Shaping a nanobody against MarA

The target is the bacterial multiple antibiotic resistance protein MarA, a transcriptional activator. Its site is mostly helical, with a nonpolar patch bordered by charged side chains.

Target sequence: MSRRNTDAITIHSILDWIEDNLESPLSLEKVSERSGYSKWHLQRMFKKETGHSLGQYIRSRKMTEIAQKAEGK

Starting nanobody: QVQLQESGGGLVQAGGSLRLSCAASGSTSRIYGMGWYRQAPGKEREFVAGILLGIKILYADSVKGRFTISRDNAKNTVYLQMNSLKPEDTAVYYCAVNKGFTISQLLDPNNPYAYWGQGTQVTVSS

Predicted starting complex, target first:
Amino acid sequence: MSRRNTDAITIHSILDWIEDNLESPLSLEKVSERSGYSKWHLQRMFKKETGHSLGQYIRSRKMTEIAQKAEGK
Amino acid sequence: QVQLQESGGGLVQAGGSLRLSCAASGSTSRIYGMGWYRQAPGKEREFVAGILLGIKILYADSVKGRFTISRDNAKNTVYLQMNSLKPEDTAVYYCAVNKGFTISQLLDPNNPYAYWGQGTQVTVSS
């Protein structure tokens, strides 16, 4: 199994978990604890697979959820 | 489970502009990609523009500088602003959402994780 395939599976799982936990206190620390990866490795892997910072993604996704709830959706 | 509602197609002269809209509703969790694709008569469906993870924007080379994709996250709506239209842009334009998160999944119009709208006709006359 290639390393990239394993990393992609891991990142997909993290994305799904973030979606399930948007209304909880959600942070890079929580994702690190949940996934078992250090914050350093998690950020490197996420950036490699997605081109973006995991912290930035979490903040952006939470802001989108807040906006959708404010619209009554 | 996911419903897509497209609008904005029509007939326009070369050099003109159109703005396509696509609203996603229903079960919209775990959608990591949204985009526009097109299919001209006798050709295979091709990628036009997409947004991955709400932040990464991709364009086909043939539309760079002329088309702009954007998103209204509050309404789960994606837009395609099409400027400087050419007769070769004539096609049925499809909106799709994607439960995959990779660039390869977004770029592949035959990706089985994609959910499709019914399409809207864009016709560019010379």
């Amino acid at each position: 199994m290639s390393r990239r395939n394993t990393d992609a599976i891991t990142i997909h799982s993290i994305l799904d978990w973030i979606e399930d936990n948007l209304e909880s206190p959600l942070s890079l620390e929580k994702v690190s604890e949940r996934s078992g990866y250090s914050k350093w490795h998690l950020q490197r892997m996420f950036k490699k697979e997605t081109g973006h910072s995991l912290g930035q993604y979490i903040r952006s996704r939470k802001m989108t959820e807040i906006a959708q709830k404010a619209e009554g959706k | 489970q996911v419903q897509l509602q497209e609008s904005g197609g029509g007939l326009v002269q070369a050099g003109g502009s159109l703005r396509l809209s696509c609203a996603a509703s229903g079960s919209t969790s775990r959608i990591y990609g949204m985009g526009w694709y097109r299919q001209a008569p006798g050709k295979e469906r091709e990628f036009v523009a997409g947004i991955l993870l709400g932040i990464k924007i991709l364009y086909a080379d043939s539309v760079k500088g002329r088309f702009t994709i954007s998103r209204d996250n509050a309404k789960n709506t994606v837009y395609l602003q099409m400027n400087s239209l050419k007769p070769e842009d004539t096609a049925v334009y499809y909106c799709a959402v994607n439960k995959g998160f990779t660039i390869s999944q977004l770029l592949d119009p035959n990706n089985p994780y994609a959910y499709w709208g019914q399409g809207t006709q864009v016709t560019v006359s010379s």

Numbering is sequential along each chain and follows no antibody scheme. All structures and binding effects here come from computer modelling, not measurement. Each mutant is built on and compared with the baseline, the best design so far. Replacements are always in the nanobody, whose binding loops are CDR1, CDR2 and CDR3.

What happens with leucine in place of Ile55 and serine in place of Gly100? Ile55, in CDR2, rests on MarA's His52, while Gly100, in CDR3, grazes its His12. Predicted affinity is about the same, and the baseline stays. Leu55 also reaches target Tyr57, and the nanobody's Lys56 gains a backbone hydrogen bond to target His52, but these additions bring no evident benefit.

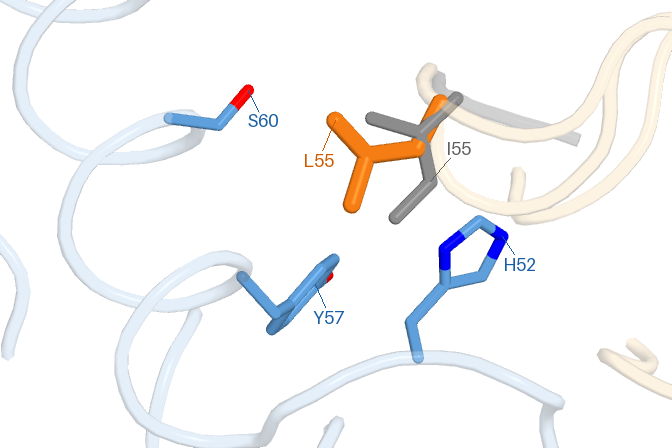
Leucine in place of Ile55 near MarA's His52, Tyr57 and Ser60, with the old side chain gray, the new one orange and target residues blue. Only one of the repeated predictions is pictured each time, with dashes for its possible hydrogen bonds; only those that persist from model to model count as bonds in the text.

How about histidine in place of Tyr32, phenylalanine in place of Leu53 and valine in place of Ile55? Tyr32, in CDR1, hydrogen-bonds to MarA's Asp16 side chain and the backbone of Leu15 and Asp16. Leu53, in CDR2, lies against target Leu15, Thr50 and Tyr57, and Ile55 against His52. The modelled interface deteriorates sharply, and no reliable binding arrangement emerges. Histidine may be too short for tyrosine's bonds, though any of the three could be responsible.

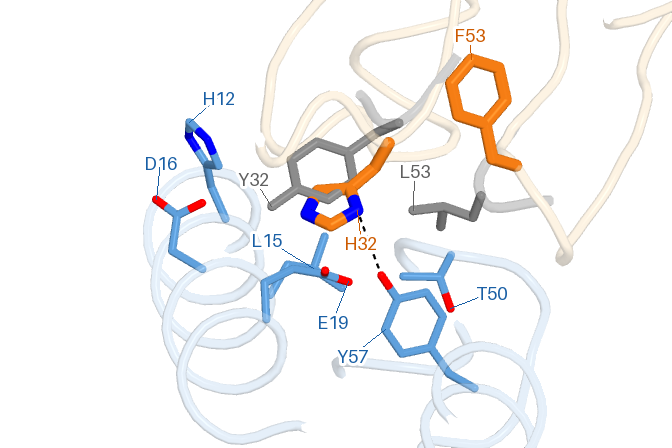
Histidine in place of Tyr32 and phenylalanine in place of Leu53, near MarA's Leu15, Asp16 and Tyr57.

What if histidine in place of Tyr32 accompanies tryptophan in place of Phe101? That CDR3 phenylalanine spans MarA's Ala8, Ile11, His12, Leu15, Glu49 and Thr50. This mutant is predicted to bind more weakly. Its placement is uncertain, but lost tyrosine bonds or crowding by the larger ring could account for the result.

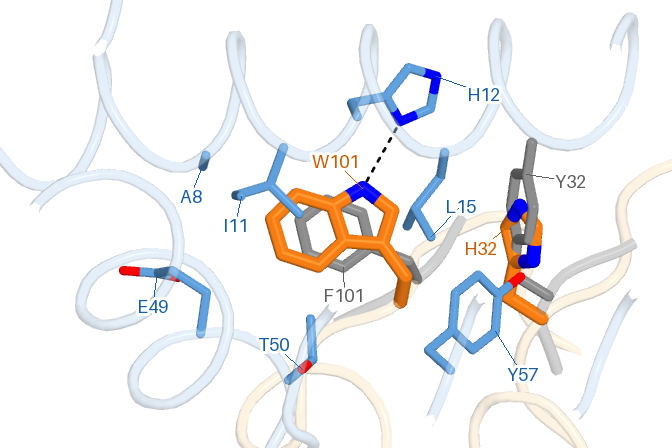
Tryptophan in place of Phe101 and histidine in place of Tyr32, near MarA's Ile11, His12 and Leu15.

What comes of histidine in place of Arg30, phenylalanine in place of Tyr32 and glutamine in place of Leu53? Arg30, in CDR1, forms a salt bridge with MarA's Asp20, and the other two both touch its Leu15. Predicted affinity is lower. The new contacts cannot be trusted, but a charge, a hydrogen-bonding hydroxyl and a nonpolar side chain vanish together, and each may matter.

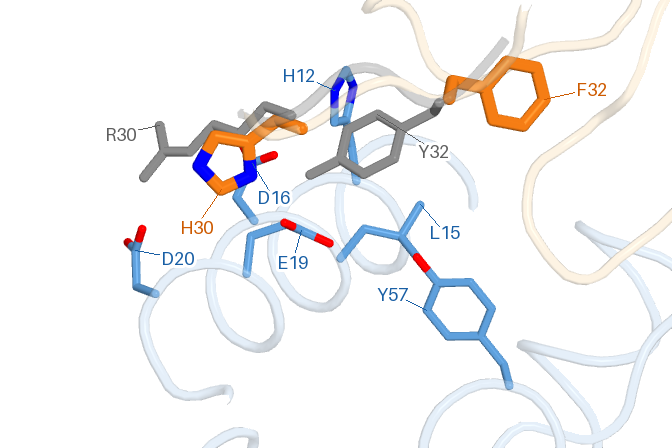
Phenylalanine in place of Tyr32 and histidine in place of Arg30, overlaid on the baseline near MarA's Asp16, Glu19 and Asp20.

How does the nanobody fare with valine in place of Arg30 and leucine in place of Phe101? The arginine faces MarA's acidic Asp16, Glu19 and Asp20, while the ring covers the patch around its Ile11. The pair is predicted to impair binding, leaving the docking unclear. Valine cannot form a salt bridge, a plausible cause, although leucine may contribute.

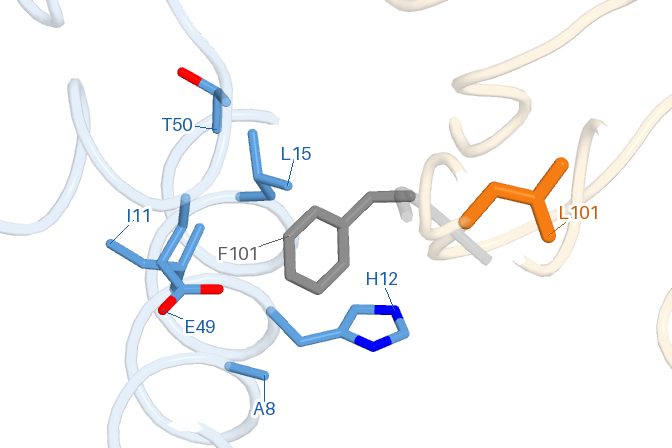
Leucine in place of Phe101, overlaid on the baseline near MarA's Ile11, His12 and Leu15.

What about threonine in place of Lys56 and glutamate in place of Phe101? Lys56, in CDR2, leans on MarA's His52, and Phe101 covers its Ile11 and Leu15. Predicted affinity is far lower. No dependable structure results, but pressing a carboxylate against nonpolar residues would probably be costly.

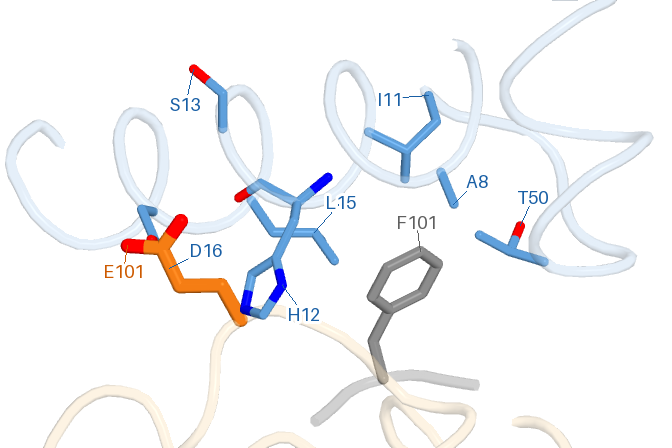
Glutamate in place of Phe101, overlaid on the baseline near MarA's Ile11, Leu15 and Asp16.

What does glycine in place of Arg30 do alone? The arginine touches MarA's Asp16 and Glu19 and pairs with Asp20. The modelled interface deteriorates, with no settled position for the nanobody. This isolates the value of Arg30, probably its charge beside three acidic residues, though glycine may also loosen the loop.

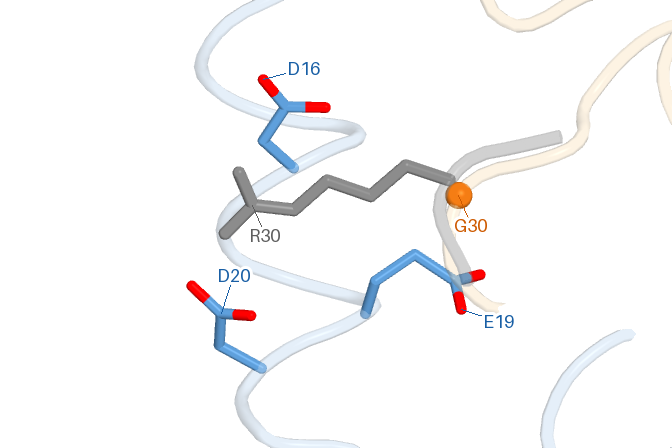
Glycine in place of Arg30, overlaid on the baseline near MarA's Asp16, Glu19 and Asp20.

What follows from threonine in place of Lys56, tyrosine in place of Lys99 and valine in place of Phe101? Lys56 touches MarA's His52, the backbone of Lys99 in CDR3 bonds to its His12, and Phe101 spans the nonpolar patch. This mutant is predicted to bind more tightly and becomes the baseline. Thr56 hydrogen-bonds to the backbone of target Thr50, Tyr99 only brushes His12, and Val101 keeps contact with Ile11, His12 and Leu15. The nanobody's Leu52, Leu53 and Thr102 newly meet MarA's Thr50, Phe46 and Ala8, respectively, while a few other contacts lapse. The smaller valine may let its neighbors settle closer, but no single replacement can take the credit.

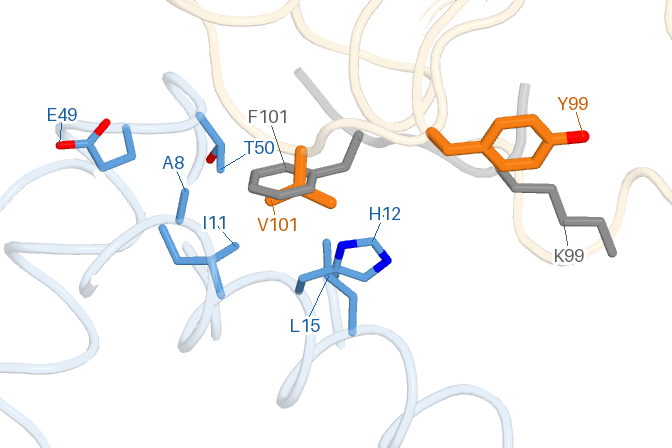
Valine in place of Phe101 and tyrosine in place of Lys99, near MarA's Ile11, His12 and Leu15.

What is the effect of serine in place of Leu52? This CDR2 leucine now sits against MarA's Thr50. Binding is predicted to be much weaker, and the complex is poorly defined. Small, polar serine probably cannot supply the packing that leucine offers the target or its own loop.

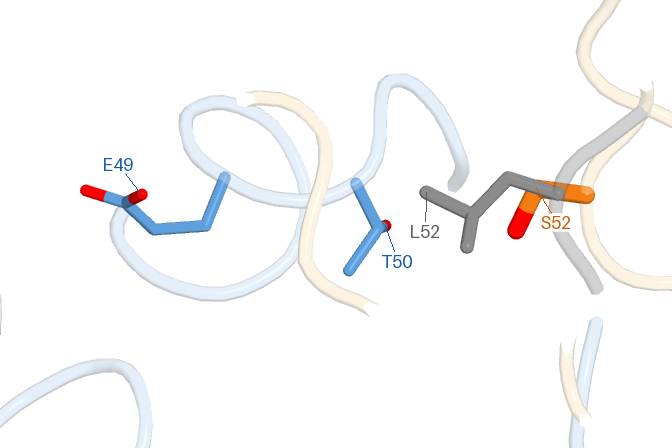
Serine in place of Leu52, overlaid on the baseline near MarA's Glu49 and Thr50.

How do glutamine in place of Thr56 and tryptophan in place of Ile103 affect binding? Thr56 bonds to the backbone of MarA's Thr50. Ile103, in CDR3, touches target Glu49 and Thr50 and makes a backbone-to-backbone hydrogen bond with Glu49. The modelled interface deteriorates greatly. Without a trustworthy structure, one can only suspect that the larger side chains crowd this close approach.

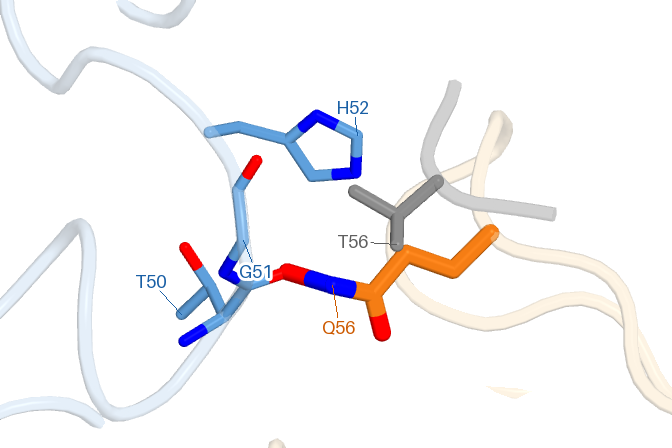
Glutamine in place of Thr56, near MarA's Thr50, Gly51 and His52.

And asparagine in place of Thr56, with serine in place of Thr102? The first threonine bonds to MarA's Thr50, and the second, in CDR3, touches its Ala8 and Glu49. Predicted affinity falls, and the contacts are unresolved. Both replacements remain polar, so threonine's branched shape may matter at one or both positions.

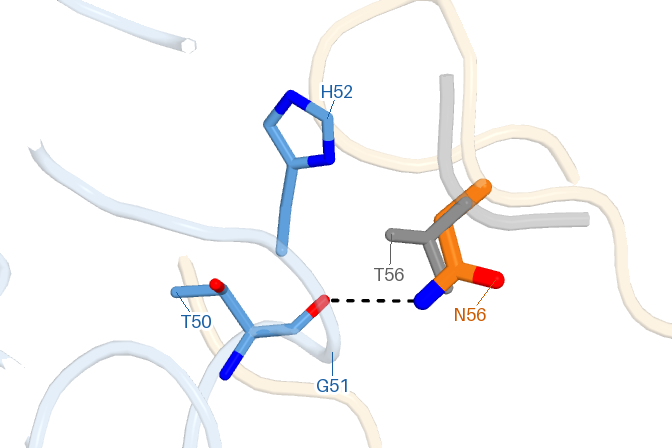
Asparagine in place of Thr56, near MarA's Thr50, Gly51 and His52.

What happens with glutamate in place of Gln105? This CDR3 glutamine only skims MarA's Ala8. The replacement is predicted to improve binding and joins the baseline. Glu105 forms a salt bridge with target Arg4, which the nanobody's Tyr113 now also touches, and the backbone of Tyr99 bonds to target His12. Since glutamate and glutamine are nearly the same size, charge pairing is the likely reason.

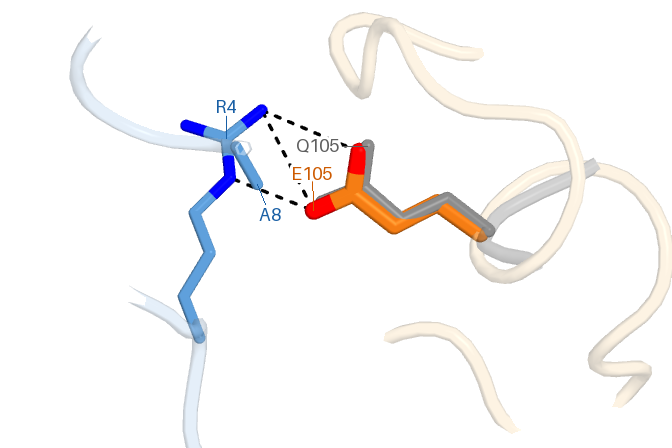
Glutamate in place of Gln105, near MarA's Arg4 and Ala8.

What about lysine in place of Tyr99, phenylalanine in place of Val101 and serine in place of Thr102? Tyr99 bonds through its backbone to MarA's His12, Val101 covers its Ile11, His12 and Leu15, and Thr102 meets its Ala8 and Glu49. The mutant is predicted to bind more weakly. Lys99 keeps the backbone bond and Phe101 touches more of MarA than valine does, but Ser102 scarcely reaches target Glu49. Wider contact thus guarantees nothing. Both mutants containing Ser102 lose ground, which suggests a role for threonine's methyl group without isolating it.

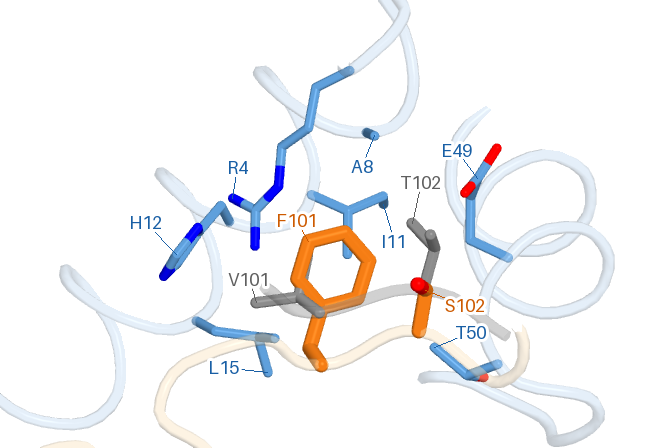
Phenylalanine in place of Val101 and serine in place of Thr102, near MarA's Ala8, Leu15 and Glu49.

How does serine in place of Leu52 fare now that Glu105 is present? The leucine still rests on MarA's Thr50. Predicted affinity is again far lower, with no convincing docking. The added salt bridge apparently cannot make up for this leucine.

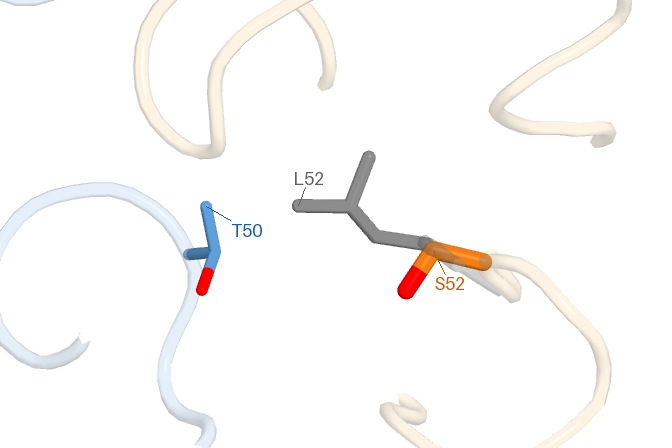
Serine in place of Leu52, overlaid on the baseline near MarA's Thr50.

What does methionine in place of Leu53 do? The leucine nestles among MarA's Leu15, Phe46, Thr50 and Tyr57. The modelled interface deteriorates severely. Methionine keeps all these partners except Leu15, and the nanobody's Tyr32 loses its bonds to the backbone of target Leu15 and Asp16. Leucine's branched shape seems both to fit the patch and to help position CDR1.

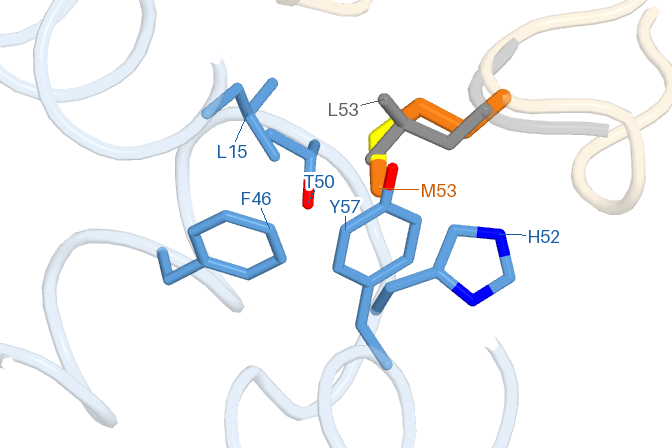
Methionine in place of Leu53, near MarA's Leu15, Phe46, Thr50 and Tyr57.

What comes of alanine in place of Gly33 and isoleucine in place of Asn98? These residues, in CDR1 and CDR3, have no lasting contact with MarA. Predicted affinity is higher, and both replacements enter the baseline. Neither new residue steadily touches the target, while Tyr32 regains contact with target Glu19 and Tyr99 loses its bond to His12. The contacts do not explain the gain, though firmer support for the loops is possible.

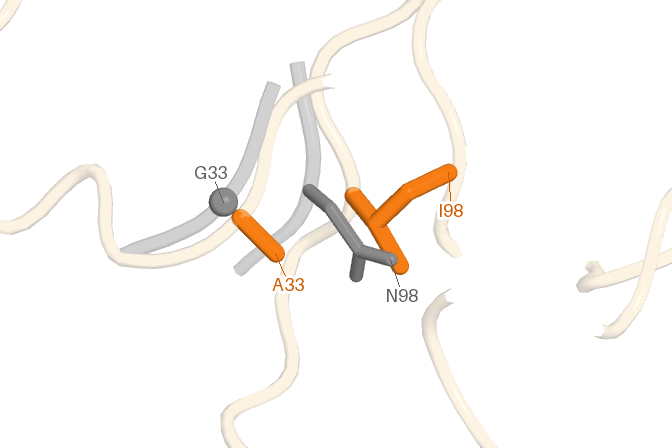
Alanine in place of Gly33 and isoleucine in place of Asn98, with no target residue close enough to draw.

How about methionine in place of Val101? The valine fits against MarA's Ile11, His12 and Leu15. This is predicted to impair binding greatly, and the resulting geometry is unreliable. Size alone is an unlikely cause, since phenylalanine docks here in other designs. Methionine's flexible, unbranched chain may suit the spot poorly.

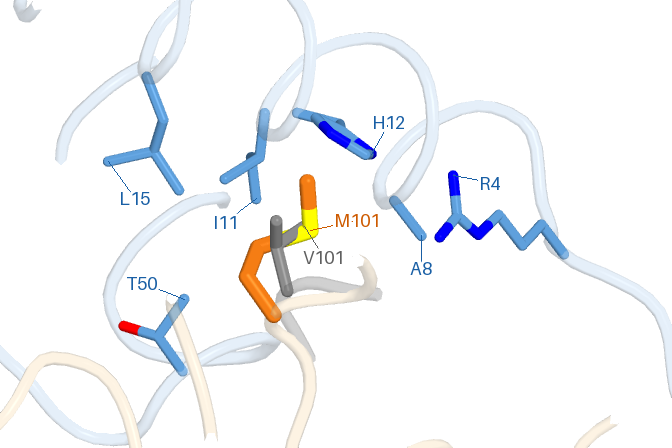
Methionine in place of Val101, near MarA's Ile11, His12 and Leu15.

What follows from valine in place of Leu58 and asparagine in place of Asp108? Neither the CDR2 leucine nor the CDR3 aspartate consistently touches MarA. Predicted binding is essentially unchanged, so the baseline stands. Asn108 grazes target Ser2 and Tyr99 meets target Arg4, peripheral contacts that seem to add little.

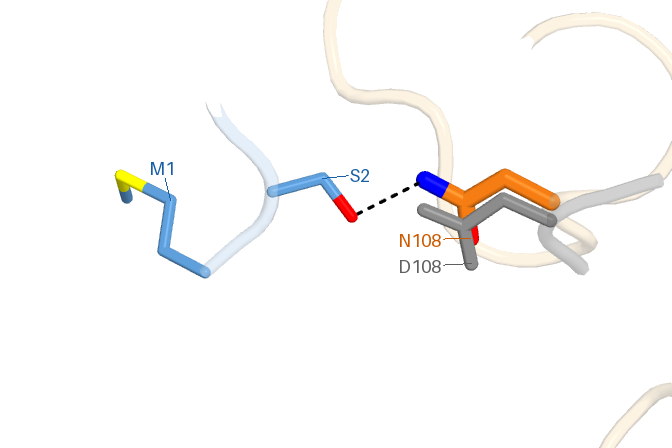
Asparagine in place of Asp108, near MarA's Met1 and Ser2.

What is the effect of threonine in place of Asn111? This CDR3 residue has no stable partner on MarA. Predicted affinity is lower. Threonine has no such partner either, so the contacts offer no explanation, although the loop's preferred shape may change.

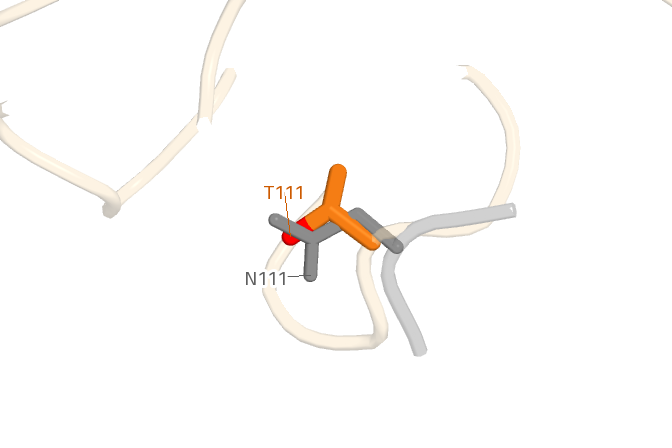
Threonine in place of Asn111, with no target residue close enough to draw.

The best design overall carries Ala33, Thr56, Ile98, Tyr99, Val101 and Glu105. It is predicted to bind far more tightly than the starting nanobody, through a confidently modelled interface.

Final nanobody: QVQLQESGGGLVQAGGSLRLSCAASGSTSRIYAMGWYRQAPGKEREFVAGILLGITILYADSVKGRFTISRDNAKNTVYLQMNSLKPEDTAVYYCAVIYGVTISELLDPNNPYAYWGQGTQVTVSS

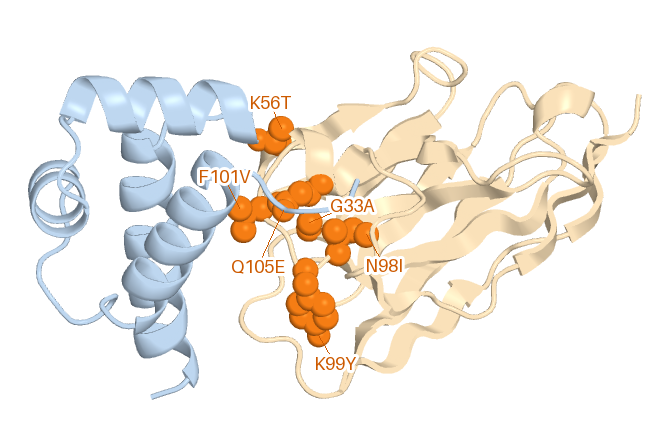
The final complex, with MarA pale blue, the nanobody pale orange and side chains that differ from the start as orange spheres.

What, then, does MarA want from a binder? At the center, the predictions favor branched nonpolar side chains: Leu53 against target Leu15, Phe46, Thr50 and Tyr57, Val101 against target Ile11, His12 and Leu15, and Leu52 against target Thr50. At the edges they favor complementary charges, with Arg30 pairing with MarA's Asp16 and Asp20, and Glu105 with its Arg4.

On the less direct evidence of combined replacements, they also favor Tyr32 hydrogen-bonding to target Leu15 and Asp16, and compact Thr56, Thr102 and Ile103 along target Glu49 and Thr50. The Ala33 and Ile98 pair and Asn111 are favored despite lacking steady target contacts. The predictions argue against removing the arginine at 30, putting serine at 52 or using methionine at 53 or 101, and more tentatively against a negative charge at 101 or added bulk at 56 and 103.